Client: How does the starting design, an 86-residue minibinder, sit on FAD assembly factor SdhE from Spongiibacteraceae?

Target: MYTENEIKRIYWGCRRGMLELDLVMVPFFEQRFRQLAERDQQRFVRLLECEDTQLFQWFLGKEQPEDADLAAIVEAINAFSKGTAP

Starting design: SSPLDRQLARNGEKWKEFLIAGGVSDADINDPQDFGEFLAQNETPERVAEIRKIMKVKDSKKKARLLANVYRKLIEAFKAKEAAEQ

A model of the two together, with the target as the first chain:
């Protein structure tokens, strides 16, 4: 379980300074993160550690993560962005 | 330190550069990790939405000035909080 301080830090971690990423990651965090199972929350935190250019390619759908855990959370984020809840 | 700690420090350094470009004194943000933690603890969805609008501004000088203004109030609040705790 993440503490409130850790959740605030994760929220700040969504602020990449790249509009294309912020428009995807920030709304997902605000509306879904607290409701995710702990495993998916851990997947999201791992995703924050990835490079901006890699994240951008995954959210565009031009590439897919090779790591299964990252692929799962990217799929959930992309489904949210389309307006479909996974 | 954790990968999340490193990412937060990196975000703090990035935002320090934005703020200095917008006219904030370097001395006011001499420790980007502490500043990043302060921002994380004081972030709100309303502030994130305001900053997201500013990130759409194409004129880089205007964008930097607007970002500095938003964060200047947060820096002042941090300094006031520290002074009151003395």
């Amino acid at each position: 379980m993440y503490t409130e301080n850790e959740i605030k830090r994760i929220y700040w971690g969504c602020r990449r300074g790249m509009l294309e990423l912020d428009l995807v990651m920030v709304p997902f965090f605000e509306q879904r993160f607290r409701q995710l199972a702990e495993r998916d929350q851990q997947r999201f935190v791992r995703l924050l550690e990835c490079e901006d250019t890699q994240l951008f390619q995954w959210f565009l759908g031009k590439e897919q993560p090779e790591d299964a855990d990252l692929a799962a959370i990217v799929e959930a984020i992309n489904a949210f962005s389309k307006g479909t809840a996974p | 330190s954790s990968p999340l700690d490193r990412q937060l420090a990196r975000n703090g350094e990035k935002w320090k550069e934005f703020l200095i470009a917008g006219g904030v004194s370097d001395a006011d943000i001499n420790d980007p990790q502490d500043f990043g933690e302060f921002l994380a603890q004081n972030e709100t969805p309303e502030r994130v939405a305001e900053i997201r609008k500013i990130m759409k501004v194409k004129d880089s000088k205007k964008k930097a000035r607007l970002l500095a203004n938003v964060y200047r109030k947060l820096i002042e609040a941090f300094k006031a909080k520290e002074a009151a705790e003395q």

Consultant: Every structure and outcome here is predicted, not measured. Binder helices 1 and 3 gather around target Arg9 and Trp12, while helix 4 lies along target Tyr11, Arg15, Gly17 and Leu19. Binder Asp5 and Glu37 form salt bridges with target Arg9, and binder Glu43 and Tyr71 engage target Arg15.

Client: Would you expect Lys14Tyr + Ala40Trp to loosen the binder's hold?

Consultant: Yes, the predicted hold is far looser, with no reliable placement on the target. Binder Lys14 gives up its salt bridge with target Asp52. Binder Ala40 sits against target Arg9 and Trp12, where tryptophan may not fit.

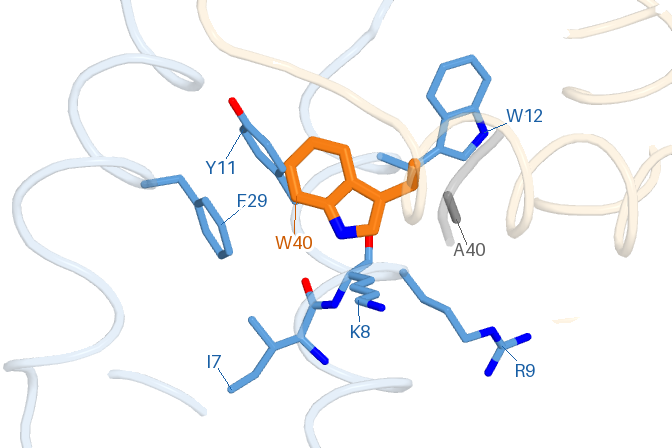
Ala40Trp laid onto the earlier pose near target Arg9 and Trp12, with the old side chain gray, the new orange and target residues blue. In every panel, a dashed line is a polar contact in that particular model; some don't hold up in repeat predictions, and the text doesn't count them.

Client: How would you classify Leu8Phe + Tyr71Asp?

Consultant: As reducing predicted affinity, with an uncertain pose. Binder Leu8 rests on target Arg9 and Trp12, and phenylalanine keeps that spot hydrophobic. Aspartate may be too short to replace binder Tyr71's hydrogen bond to target Arg15.

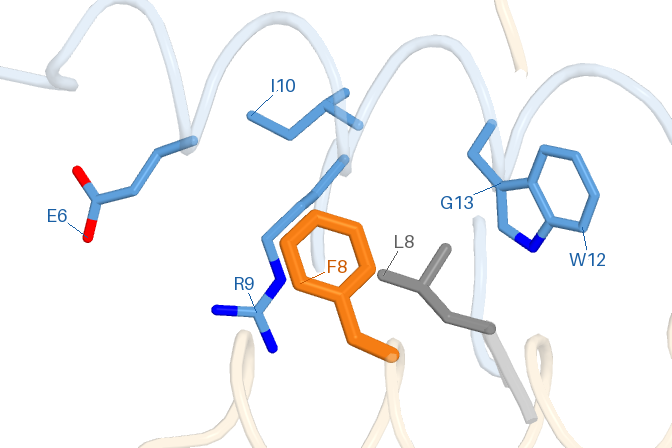
Leu8Phe beside target Arg9 and Trp12.

Client: Is Gln7Arg + Ile29Leu + Glu43His bad news for binding?

Consultant: Yes, predicted binding falls and the placement is doubtful. Histidine lacks the negative charge that pairs binder Glu43 with target Arg15. Binder Gln7 only grazes target Arg16 and Leu48, and binder Ile29 has no lasting contact.

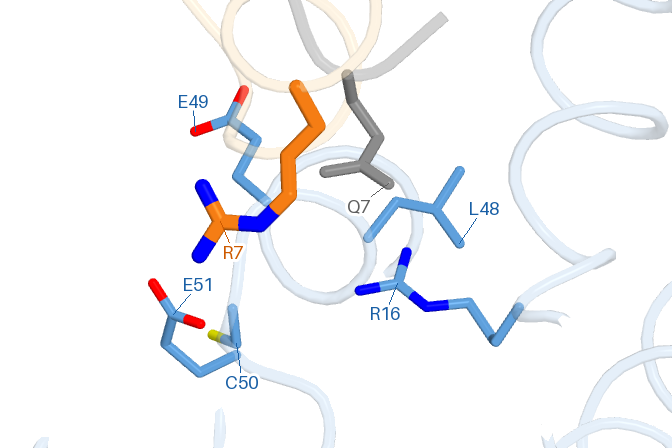
Gln7Arg laid onto the earlier pose, near target Arg16 and Leu48.

Client: Would I regret ordering Gln7Arg + Trp15Tyr + Tyr71Phe?

Consultant: Probably; predicted binding is far worse, without a dependable pose. Binder Trp15, which lies on target Trp12 and Gly17, gets a smaller ring, and binder Tyr71 loses its hydrogen-bonding hydroxyl. Arginine at binder position 7 might also repel target Arg16.

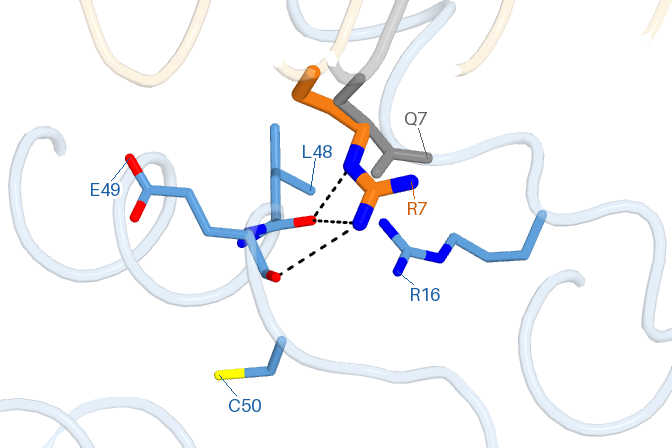
Gln7Arg near target Arg16, Leu48 and Glu49.

Client: True or false: Phe18Arg + Lys53Arg + Met55Lys outperforms the starting design.

Consultant: True, it is predicted to bind better and becomes the best design so far. In helix 4, binder Met55 simply leans on target Gly17. Lys55 instead forms a salt bridge with target Asp22, hydrogen-bonds to the target's Arg16 backbone and packs against its Leu19. That plausibly helps, though it isn't tested alone. Binder Arg18 just brushes the target, and Arg53 stays clear.

Elsewhere, binder Leu4 gains packing on target Tyr2, Glu6 and Val45. Binder Lys14 loses its salt bridge, and binder Asn11 and Gln41 lose hydrogen bonds to target Arg15 and Asn5, respectively.

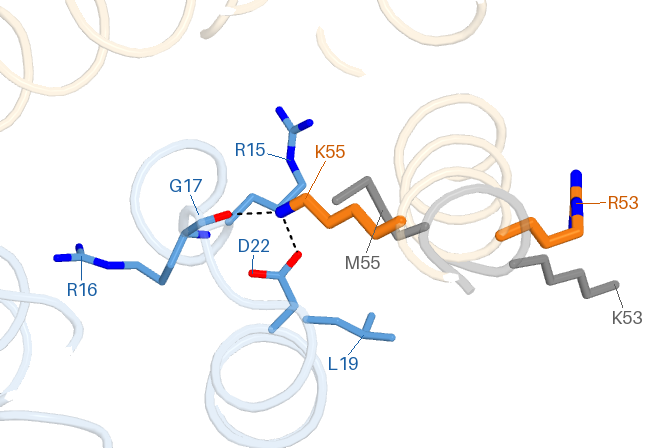
Met55Lys and Lys53Arg, with target Arg16, Leu19 and Asp22.

Client: Building on that, would Asp28Gln + Ile29Val + Pro32Trp loosen the hold?

Consultant: Yes, greatly, in the prediction, and the pose becomes unreliable. None of these binder residues steadily touches the target, so contacts don't explain it. Losing proline in helix 3 might disturb the binder's own fold.

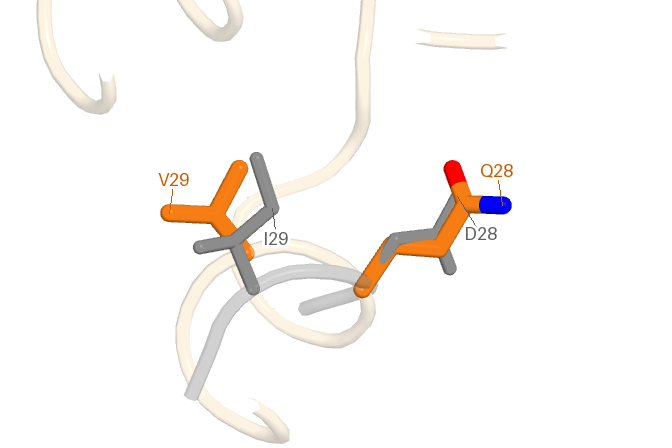
Asp28Gln and Ile29Val laid onto the earlier pose, with no target residue close enough to draw.

Client: Where do you class Leu8Phe + Arg18Lys + Ile51Gly?

Consultant: As enhancing predicted affinity, so it is now the best design so far. Binder Phe8 keeps leucine's partners, target Arg9 and Trp12, and its flat ring may suit them. Binder positions 18 and 51 give up only glancing contacts. Binder Pro3, Arg6 and Trp15 gain packing on target Arg46, Glu49 and Arg15, respectively. Binder Arg10 loses contact with target Leu48 and Glu49 but escapes the like charge of target Arg16.

Phe8 appearing here suggests that Tyr71Asp was the earlier pair's problem, though the surrounding sequence differs.

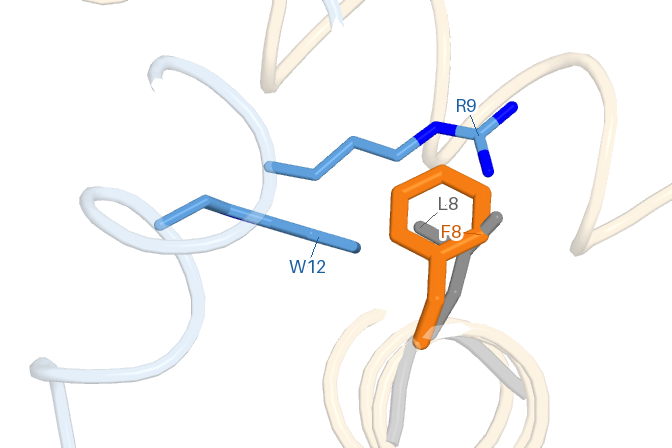
Leu8Phe with target Arg9 and Trp12.

Client: Is Phe8Leu + Lys18Arg + Gly36Ala bad news?

Consultant: Yes, predicted binding drops sharply, with no trustworthy pose. Two replacements restore earlier binder residues, removing the ring beside target Arg9 and Trp12 and returning arginine to the fringe. Binder Gly36 skims target Trp12, so even an added methyl might crowd it.

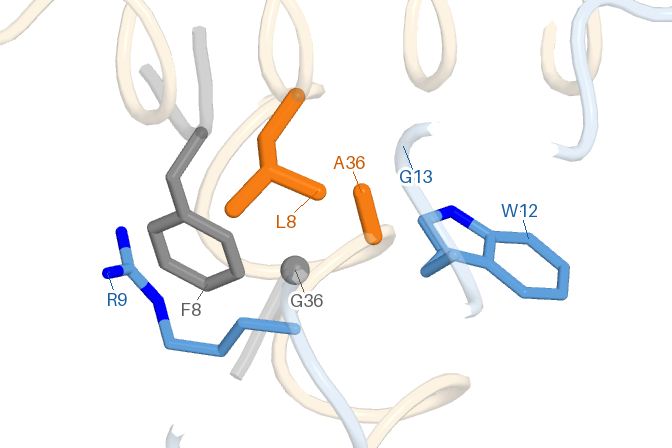
Phe8Leu and Gly36Ala around target Arg9, Trp12 and Gly13.

Client: Is Leu4Phe + Glu37Tyr + Gln41Lys an order I'd regret?

Consultant: Probably; expected binding is much worse and the placement unclear. Binder Leu4 nestles among target Tyr2, Glu6, Ile10 and Val45, perhaps too snugly for a ring. Binder Glu37 loses the charge that pairs with target Arg9. Binder Gln41, now hydrogen-bonded to the target's Asn5 backbone, turns positive beside target Lys8.

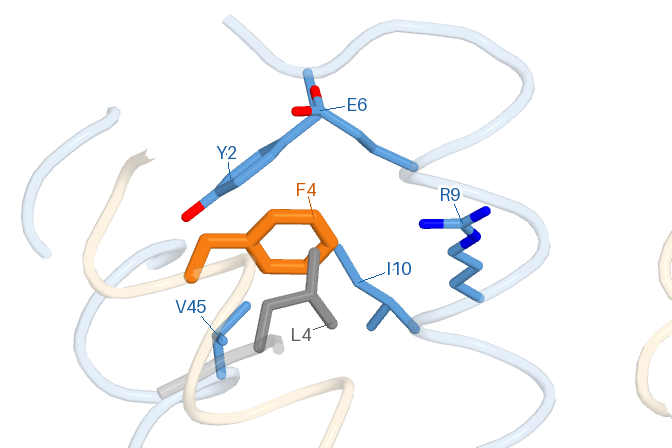
Leu4Phe among target Tyr2, Glu6, Ile10 and Val45.

Client: True or false: Asn11Gln + Leu39Phe beats the best design so far.

Consultant: True, by a wide predicted margin, and both replacements carry forward. Binder Asn11 packs on target Trp12 and hydrogen-bonds to its backbone. The longer Gln11 keeps that, restores the bond to the target's Arg15 backbone and packs on its Gly13. Binder Phe39, like leucine, rests on target Trp12, now offering an aromatic face. Their shares of the gain can't be separated.

Binder Arg10 also gains a salt bridge with target Glu49, while binder Val48 and Arg52 settle against target Val26 and Asp22, respectively.

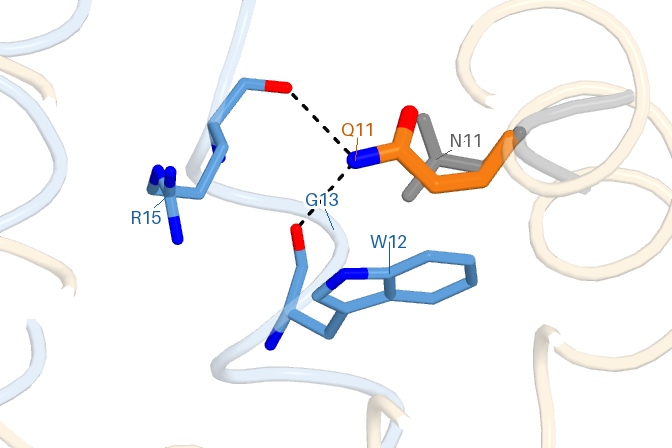
Asn11Gln with target Trp12, Gly13 and Arg15.

Client: Should Arg6His + Arg10Lys loosen the hold?

Consultant: Yes, the modelled hold is far weaker. Both binder arginines form salt bridges with target Glu49. Binder His6 hardly reaches it, and Lys10 pairs with target Glu51 instead, so keeping a positive charge there seems insufficient. Binder Ala40, Val48 and Arg52 also lose some packing.

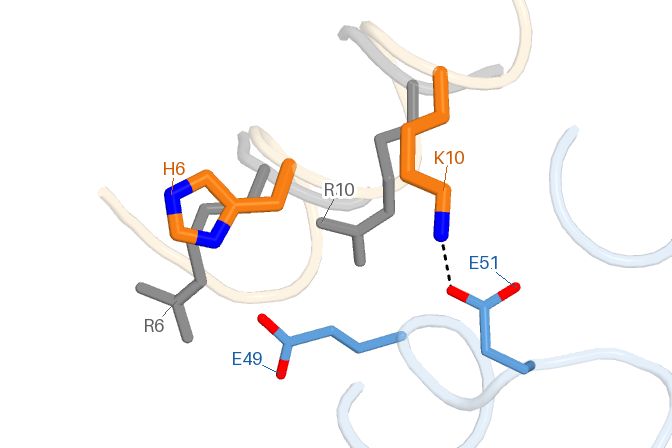
Arg10Lys and Arg6His near target Glu49 and Glu51.

Client: What class does Trp15Phe + Arg52Leu + Tyr71Met fall into?

Consultant: Strongly affinity-reducing, by prediction, with no settled pose. Binder Trp15 covers target Trp12 and Arg15, and phenylalanine offers less surface. Binder Arg52 lies against target Leu19 and Asp22, and leucine suits the acid poorly. Methionine is unlikely to replace binder Tyr71's hydrogen bond.

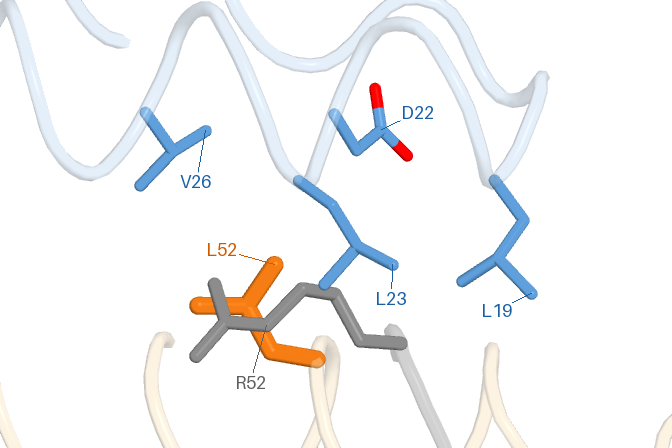
Arg52Leu near target Leu19 and Asp22.

Client: Does Gln7Pro + Gly12Glu spell bad news?

Consultant: Yes, predicted binding is far poorer and the pose uncertain. Binder Gln7 now packs on target Leu48 and Glu49, and proline could bend helix 1 there. Glutamate at binder position 12 adds bulk and charge at the edge of target Trp12.

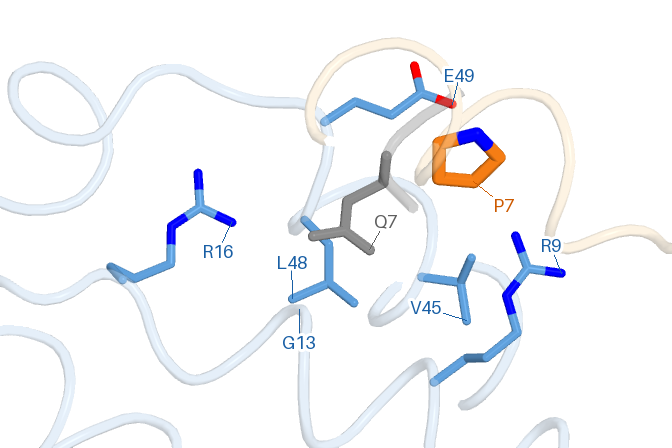
Gln7Pro near target Leu48 and Glu49.

Client: Would I regret Arg6Met + Gln11Met + Ala40Val?

Consultant: Probably; computed binding falls steeply, with no convincing placement. Methionines can't reproduce binder Arg6's salt bridge with target Glu49 or binder Gln11's hydrogen bonds to the target backbone. Valine at binder position 40 may crowd target Arg9 and Trp12.

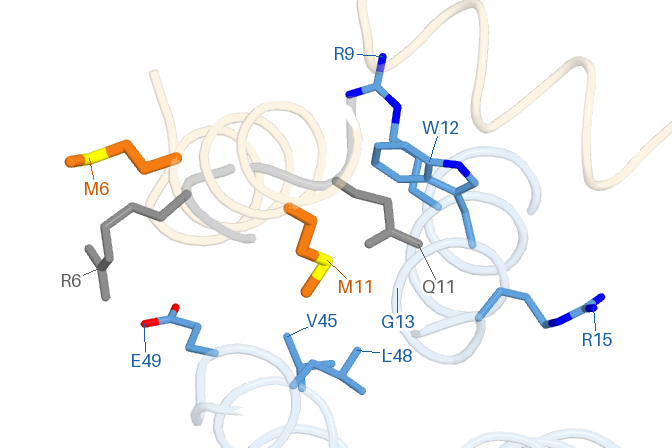
Gln11Met and Arg6Met, with target Trp12, Arg15 and Glu49.

Client: True or false: Pro3Asp + Gly12Ile outperforms the best design so far.

Consultant: False, it is predicted to underperform. Binder Pro3 packs on target Arg46 and Glu49. Aspartate keeps only Glu49, placing like charges together, and binder Arg10 loses its salt bridge there. Binder Ile12 gains packing on target Trp12, apparently not enough to compensate.

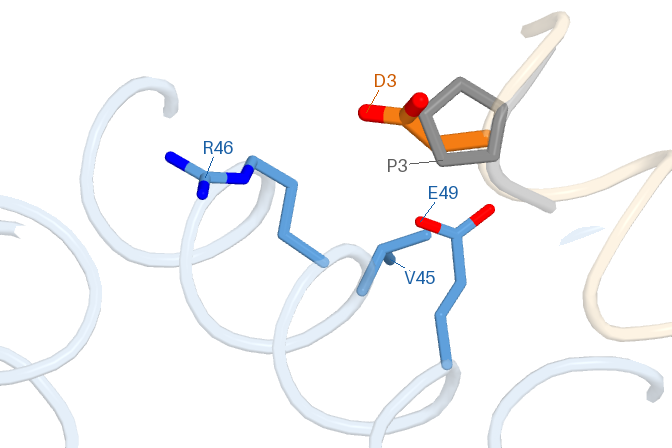
Pro3Asp beside target Arg46 and Glu49.

Client: Would you expect Arg6Leu + Glu43Thr to loosen the hold?

Consultant: Yes, the predicted loss is large, and no pose is reliable. Both replacements remove a charged partner: binder Arg6 for target Glu49, and Glu43, in a binder loop, for target Arg15.

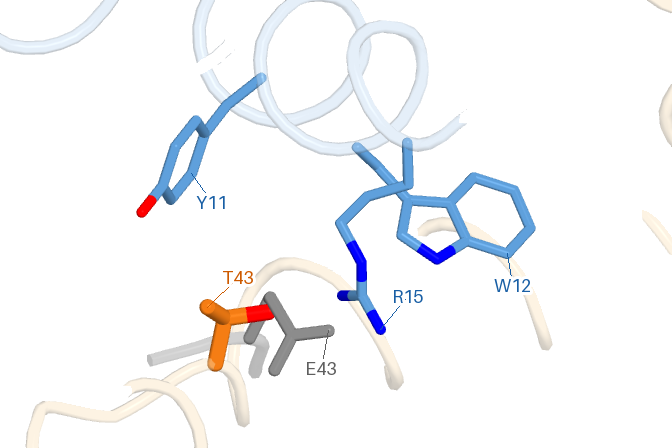
Glu43Thr laid onto the earlier pose, near target Tyr11, Trp12 and Arg15.

Client: Which design comes out best overall?

Consultant: The one carrying Leu8Phe + Asn11Gln + Phe18Lys + Leu39Phe + Ile51Gly + Lys53Arg + Met55Lys. It is predicted to bind far better than the start, with a confidently modelled interface.

Final design: SSPLDRQFARQGEKWKEKLIAGGVSDADINDPQDFGEFFAQNETPERVAEGRRIKKVKDSKKKARLLANVYRKLIEAFKAKEAAEQ

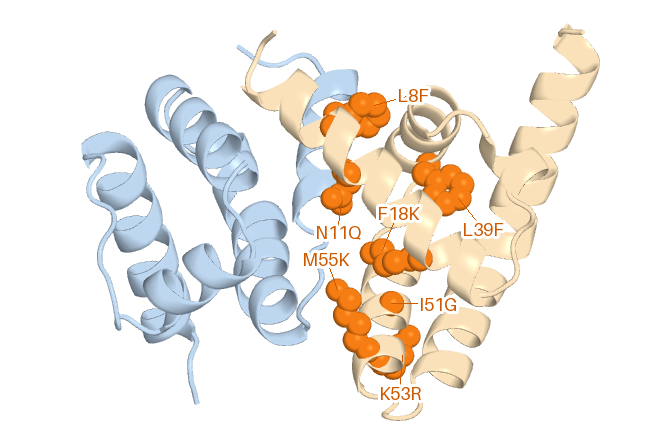
The final complex, with the target pale blue, the binder pale orange and side chains differing from the start as orange spheres.

Client: So what does this target want from a binder?

Consultant: The predictions favor surrounding target Trp12 with aromatics at binder positions 8, 15 and 39, keeping Ala40 and Gly36 small, and reaching the target backbone with Gln11. Binder Leu4 and Val48 supply hydrophobic packing on either side.

They also favor matched charges: binder Asp5 and Glu37 for target Arg9, binder Glu43 with Tyr71's hydroxyl for target Arg15, binder Arg6 and Arg10 for target Glu49, and binder Lys55 for target Asp22.

They disfavor removing those partners, shrinking binder Trp15, putting an acid beside target Glu49 or placing proline in the middle of helix 1. Even changes away from the interface can be costly. Since every variant combines replacements, each single-position preference remains an inference.